The target is a K Homology domain-containing protein from flowering plants (Mesangiospermae), possibly just one domain of it: MYRGSQPAIITSTTVEVVVPRSLVPIIHGEDGACLKQIRQFSDAKITITEPKPGSAETVIIISGTPEQTHAAQSLIQAFVMSERESA

The starting binder is a nanobody of 116 residues: EVQLVESGGGLVQAGGSLRLFCAASGFTDSSSPMAWLRQAPGKRREWVALIESNGRTLYADSVKDRFTISRDNAKNTVSLQMNSLKPEDTAIYFCARLYDLFNYLWGQGTQVTVSS

A model of the two together, with the target as the first chain:
Amino acid sequence: MYRGSQPAIITSTTVEVVVPRSLVPIIHGEDGACLKQIRQFSDAKITITEPKPGSAETVIIISGTPEQTHAAQSLIQAFVMSERESA
Amino acid sequence: EVQLVESGGGLVQAGGSLRLFCAASGFTDSSSPMAWLRQAPGKRREWVALIESNGRTLYADSVKDRFTISRDNAKNTVSLQMNSLKPEDTAIYFCARLYDLFNYLWGQGTQVTVSS
């Protein structure tokens, strides 16, 4: 058996975003609609971790190219901004 | 001090068009994404359109194919072309600059009123 010759040339990055756990429902959206849109827009892998017991924060893990992770963060911010600024 | 100023709002008949403008004053960073949000009376503020620094765009389902966001980095402006307007589009429209998840700047808004 010989090694494959095709290198992995695309640099994948992982971004960890610490957020208040109160923002998780906003980022998910009703029936996960917001999270689905974030994934579709960015094409990034997004995982919302379970917060540790007693923690007020949780971590969102975003993986992909720099362009993909940046797009995911941008849309997450737009959803958070929509809810936080509502009367 | 950096400020965002929206303009171009007004009264328009249903089916009509308007173009909103957002200009930044003071020192600005052109690498940040920009967005338009709107708030109708008695309703939550909702995002409308987003444009990345590289020009990639996204729209809320309610305005897709009717609204177009664009940016001019040389003039430090963002615009929103709104076509086929409906009474449901009546709102105060806000321009926003998104620095990171918790840091954003937005203006005072411009009123758009669509009459039936």

The site is mostly helical. The binder's CDR2 meets target F41, S74 and L75, its framework covers the stretch from L75 to E85, and its CDR3 reaches Q77, M81 and a hydrophobic patch around P20 and L23. Numbering is sequential along each chain and follows no antibody scheme.

Every structure and outcome here is computed, and none is measured. Each design makes replacements in the baseline, the best design so far.

We begin in CDR3 with F to L at position 102, which is predicted to leave binding about the same. The phenylalanine lies against target V19, P20 and L23. Leucine is also hydrophobic, but its placement is too uncertain to say whether it covers that patch. We keep F102.

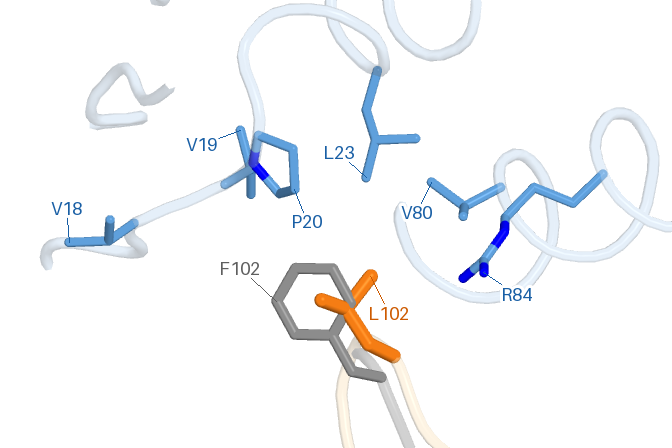
F to L at position 102, near target P20, L23 and V80, with the old side chain gray, the new one orange and target residues blue. Each close-up shows one of several predicted models, with close polar atoms joined by dashes; the discussion ignores those that don't recur across predictions.

Following L to V at position 98 and D to A at position 100, both in CDR3, predicted binding is essentially unaltered. Valine touches target Q77 and M81 as leucine does. Alanine loses the backbone hydrogen bond to Q77, and binder R44 loses its salt bridge to target E83, at no apparent net cost. The baseline stands.

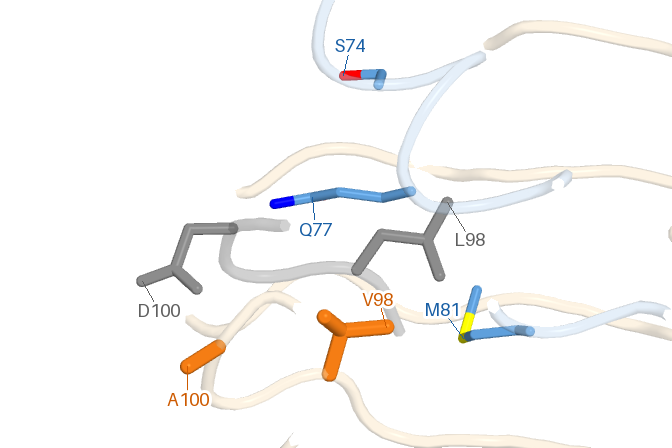
L to V at position 98 and D to A at position 100, with target S74, Q77 and M81.

Next comes D to T at position 100 with Y to E at position 104, a design predicted to outperform the baseline by far. Threonine keeps the backbone hydrogen bond to target Q77. Where tyrosine only rests on M81, glutamate also lies along Q77, hydrogen bonds to it and forms a salt bridge with target R84. An acid plausibly suits this polar spot, though the replacements arrive together and neither can claim the credit. Both go forward.

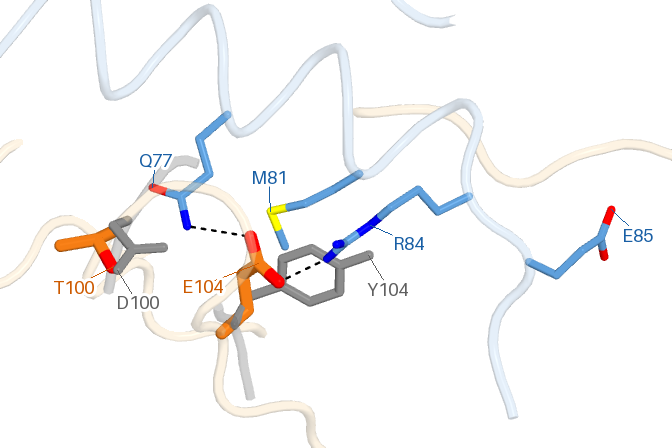
D to T at position 100 and Y to E at position 104, with target Q77, M81 and R84.

With R to K at position 56, in CDR2, the complex is predicted to be tighter. Both residues lean on target F41 and hydrogen bond to its backbone, while nearby binder L58 now reaches target Q37. The slimmer lysine may let the loop settle, but its own contacts do not explain the gain. K56 joins the baseline.

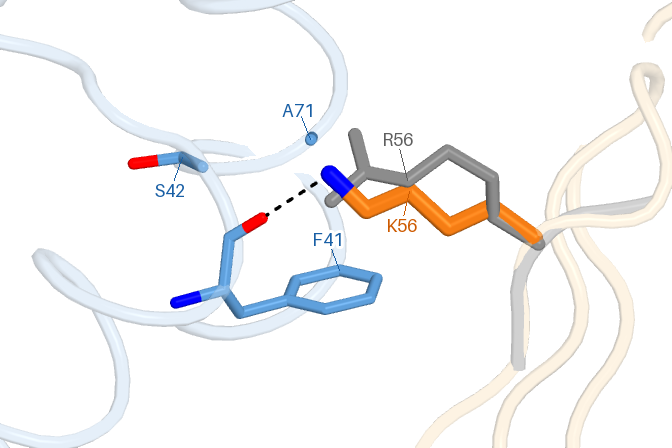
R to K at position 56, with target F41, S42 and A71.

Swapped into the baseline, P to L at position 33 and T to Y at position 57 sharply impair predicted binding. In CDR1, leucine adds target F41 to proline's contact with S74. In CDR2, tyrosine merely grazes F41, as threonine does. Meanwhile binder L50 and E52 both lose S74, and L58 loses Q37. Added bulk may displace CDR2, but we cannot tell which replacement is responsible, and we keep neither.

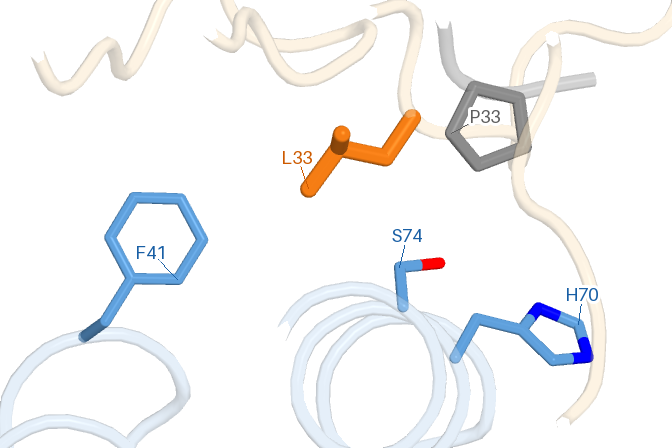
P to L at position 33, with target F41, H70 and S74.

After L to F at position 50, in CDR2, predicted binding is reduced. The ring keeps leucine's contacts with target F41, S74 and L75 and adds A78. However, binder E52 again loses its hydrogen bond to S74, and L58 again leaves Q37. The ring seems to gain surface at its neighbours' expense, so L50 stays.

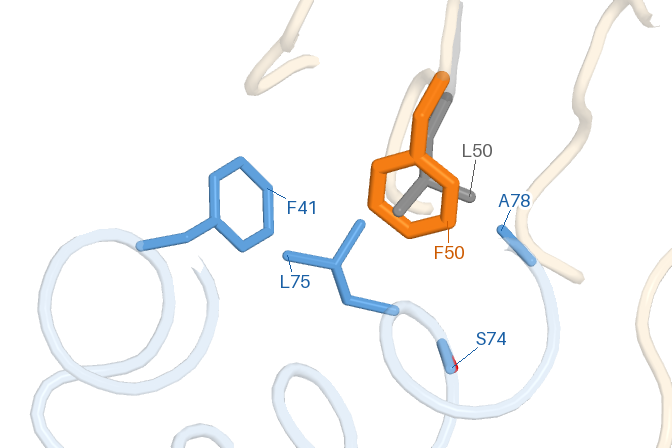
L to F at position 50, with target F41, S74, L75 and A78.

Back in CDR3, Y to T at position 99 is expected to underperform the baseline. Either residue only brushes target Q77, so the contacts offer no explanation. Perhaps the tyrosine supports the loop's shape. We retain it.

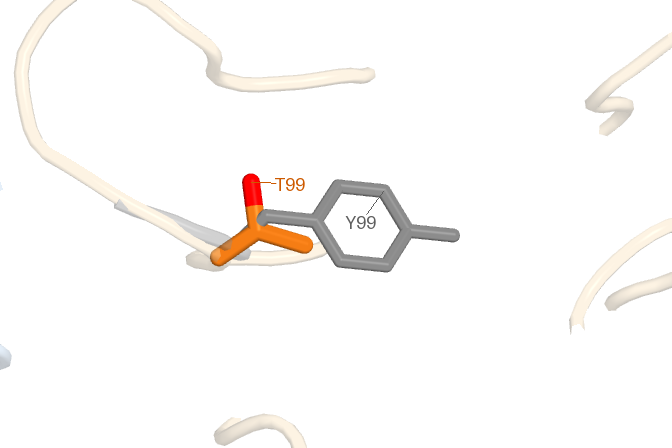
Y to T at position 99, with no target residue close enough to draw.

The complex bearing T to Y at position 100 is modelled as looser. The hydrogen bond to target Q77 survives, since it comes from the backbone, and binder A96 even picks up target M81. The contacts leave this loss unexplained, though a large ring may fit the loop less well. T100 remains.

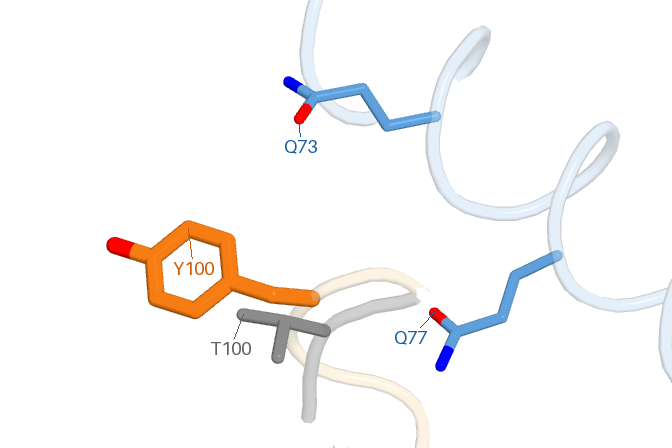
T to Y at position 100, with target Q73 and Q77.

Introducing L to A at position 58, in CDR2, boosts predicted binding. Leucine touches target Q37, F41 and L75, whereas alanine touches only F41. In the framework, R45 takes over the salt bridge to target E83 from R44 and adds a backbone-to-backbone hydrogen bond with it, while binder E104 loses its salt bridge to R84. A smaller side chain may let the whole nanobody seat differently. A58 enters the baseline.

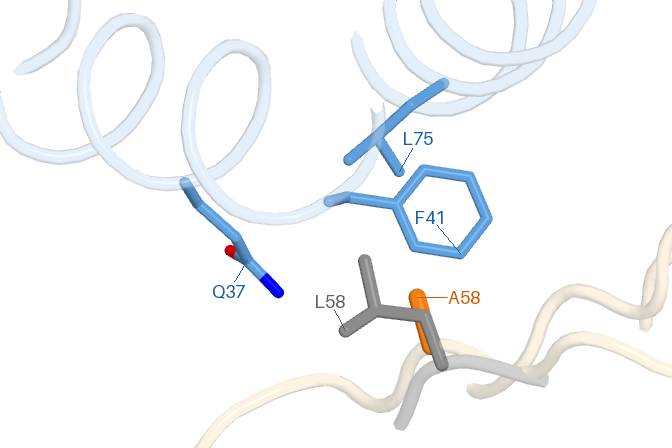
L to A at position 58, with target Q37, F41 and L75.

Following Y to R at position 59, next door, computed binding is about the same. Both residues hydrogen bond to target Q37 through the backbone, which probably explains why the side chain matters little. We stay with Y59.

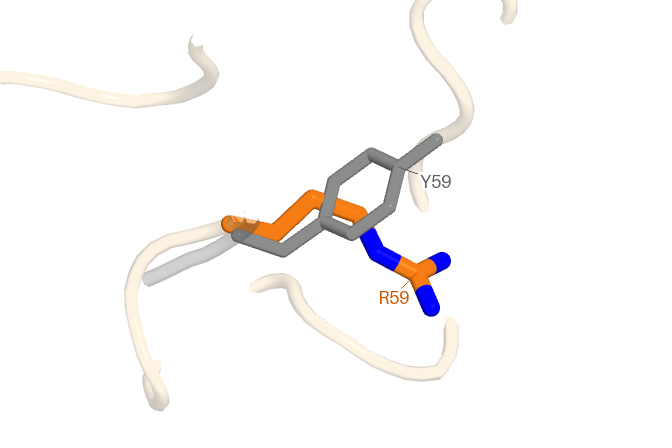
Y to R at position 59, with no target residue close enough to draw.

Now take Y to K at position 99 with E to D at position 104, predicted to fall far below the baseline. Lysine, like tyrosine, hardly meets target Q77. Aspartate keeps M81 and forms a salt bridge with R84 but loses Q77, presumably because it is shorter than glutamate. Binder R45 also loses its backbone hydrogen bond to target E83. Either replacement could contribute, and both are dropped.

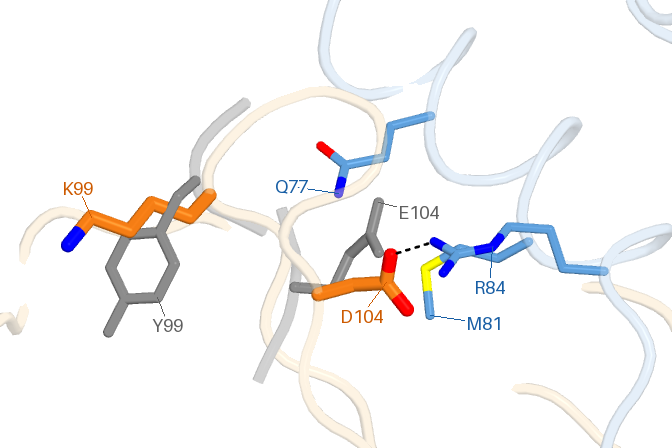
E to D at position 104 and Y to K at position 99, with target Q77, M81 and R84.

With F to A at position 102, the predicted complex is much looser. In this baseline the ring covers target P20, L23 and V80, while alanine makes no lasting contact. Since leucine is tolerated in the starting design, the likely requirement is hydrophobic bulk, not necessarily a ring. F102 stays.

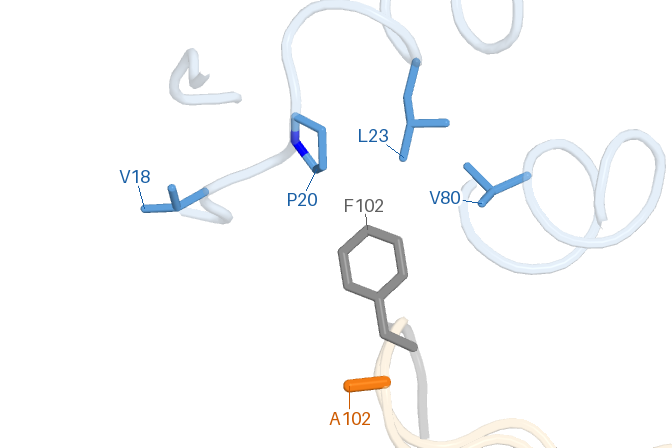
F to A at position 102, with target V18, P20, L23 and V80.

Placed in the baseline, E to F at position 104 greatly impairs predicted binding. Phenylalanine still rests on target M81 but cannot supply glutamate's hydrogen bond to Q77, and binder L101 and F102 both slip off target V80. Covering M81 is apparently not enough, so we keep glutamate.

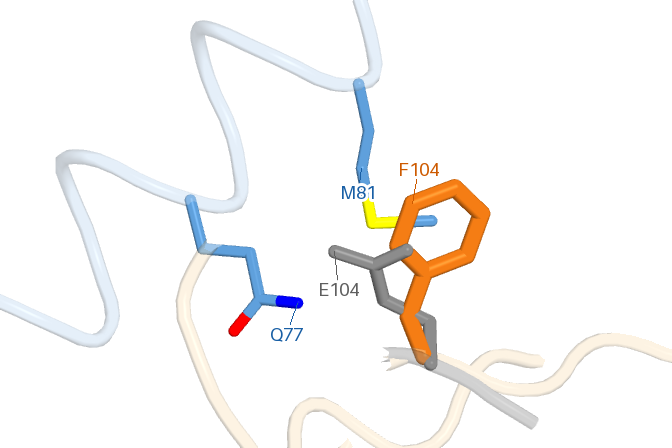
E to F at position 104, with target Q77 and M81.

After Y to S at position 99, predicted binding weakens. Serine, too, only skims target Q77. As with threonine, the contacts are silent, and an indirect role for the tyrosine remains our best inference. The baseline is unchanged.

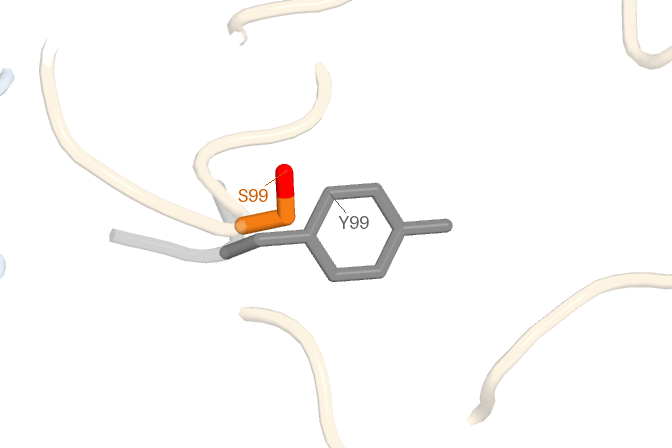
Y to S at position 99, with no target residue close enough to draw.

The design with T to W at position 57 and L to Y at position 98 is expected to trail the baseline by a wide margin. Tryptophan scarcely reaches target F41, just like threonine. Tyrosine adds S74 and A78 to leucine's Q77 and M81, but binder R45 loses its backbone hydrogen bond and close fit with target E83. The larger residues may shift the binder, though we cannot separate their effects. Neither goes forward.

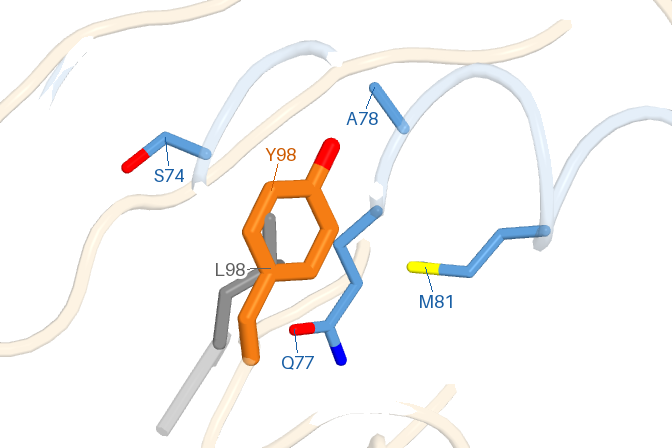
L to Y at position 98, with target S74, Q77, A78 and M81.

The complex carrying E to K at position 104 is computed to be far looser. Lysine keeps target M81, loses Q77 and brings a positive charge close to R84. Repulsion may add to the damage, but the common thread with aspartate and phenylalanine is the missing hydrogen bond to Q77. E104 remains.

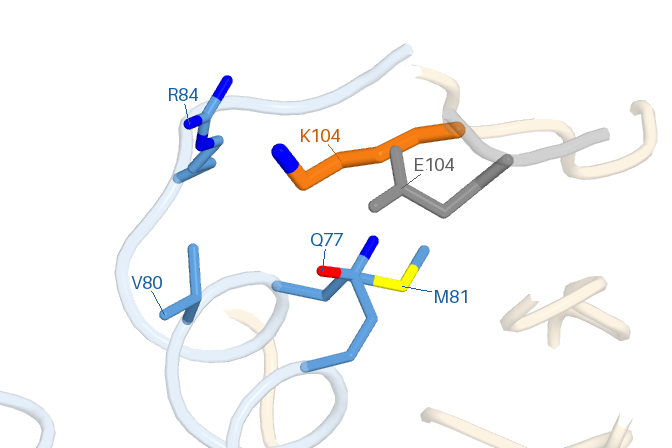
E to K at position 104, with target Q77, V80, M81 and R84.

Swapping L to A at position 101, in CDR3, impairs predicted binding. Leucine lies against target Q77 and V80, and alanine holds neither. Binder T100 also loses its hydrogen bond to Q77, and F102 loses P20, which suggests that the leucine steadies the loop. We keep L101.

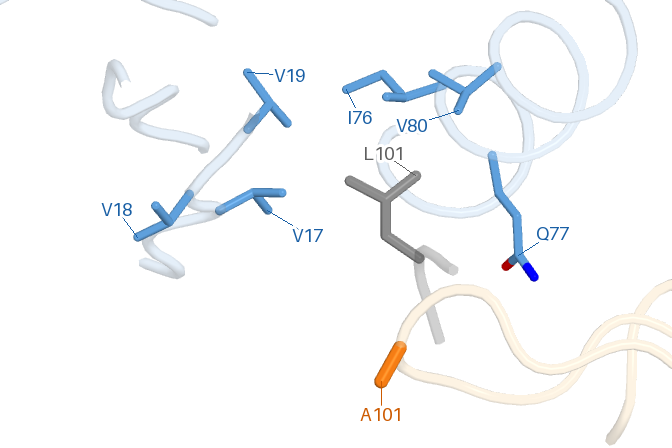
L to A at position 101, with target V19, I76, Q77 and V80.

The best design overall therefore carries R to K at position 56, L to A at position 58, D to T at position 100 and Y to E at position 104. It is predicted to bind far better than the start, with moderate confidence in the modelled interface.

Its sequence is: EVQLVESGGGLVQAGGSLRLFCAASGFTDSSSPMAWLRQAPGKRREWVALIESNGKTAYADSVKDRFTISRDNAKNTVSLQMNSLKPEDTAIYFCARLYTLFNELWGQGTQVTVSS

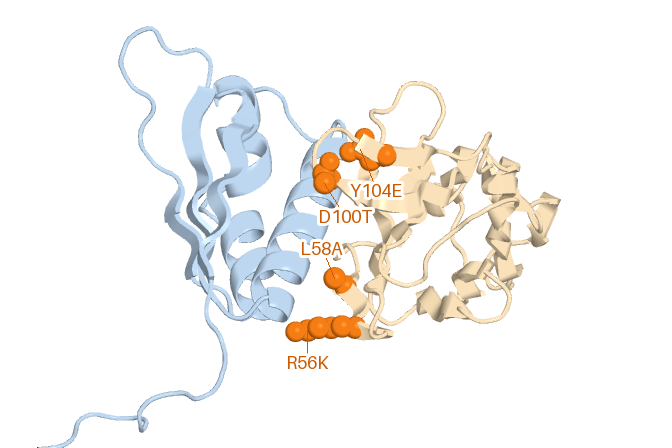
The whole final complex, with the target pale blue, the binder pale orange and side chains that differ from the start as orange spheres.

So what does this target want? In the binder's CDR3, the predictions favor glutamate at 104, able to hydrogen bond to target Q77, and sizeable hydrophobic residues at 101 and 102 to cover target V80, P20 and L23. They prefer threonine to tyrosine at 100, and tyrosine to small polar residues at 99.

Around target F41 and S74, they favor leucine at binder position 50, lysine at 56 and alanine at 58, with E52 keeping its hydrogen bond to S74. Framework R45 and W47, never varied here, hold the target stretch from L75 to E83.

The predictions argue against a ring or a positive charge at 104, alanine at 101 or 102, and a ring at 50. Less certainly, since these come only in pairs, they discourage extra bulk at 33, 57 and 98, where added contacts or larger side chains accompany losses elsewhere in the interface.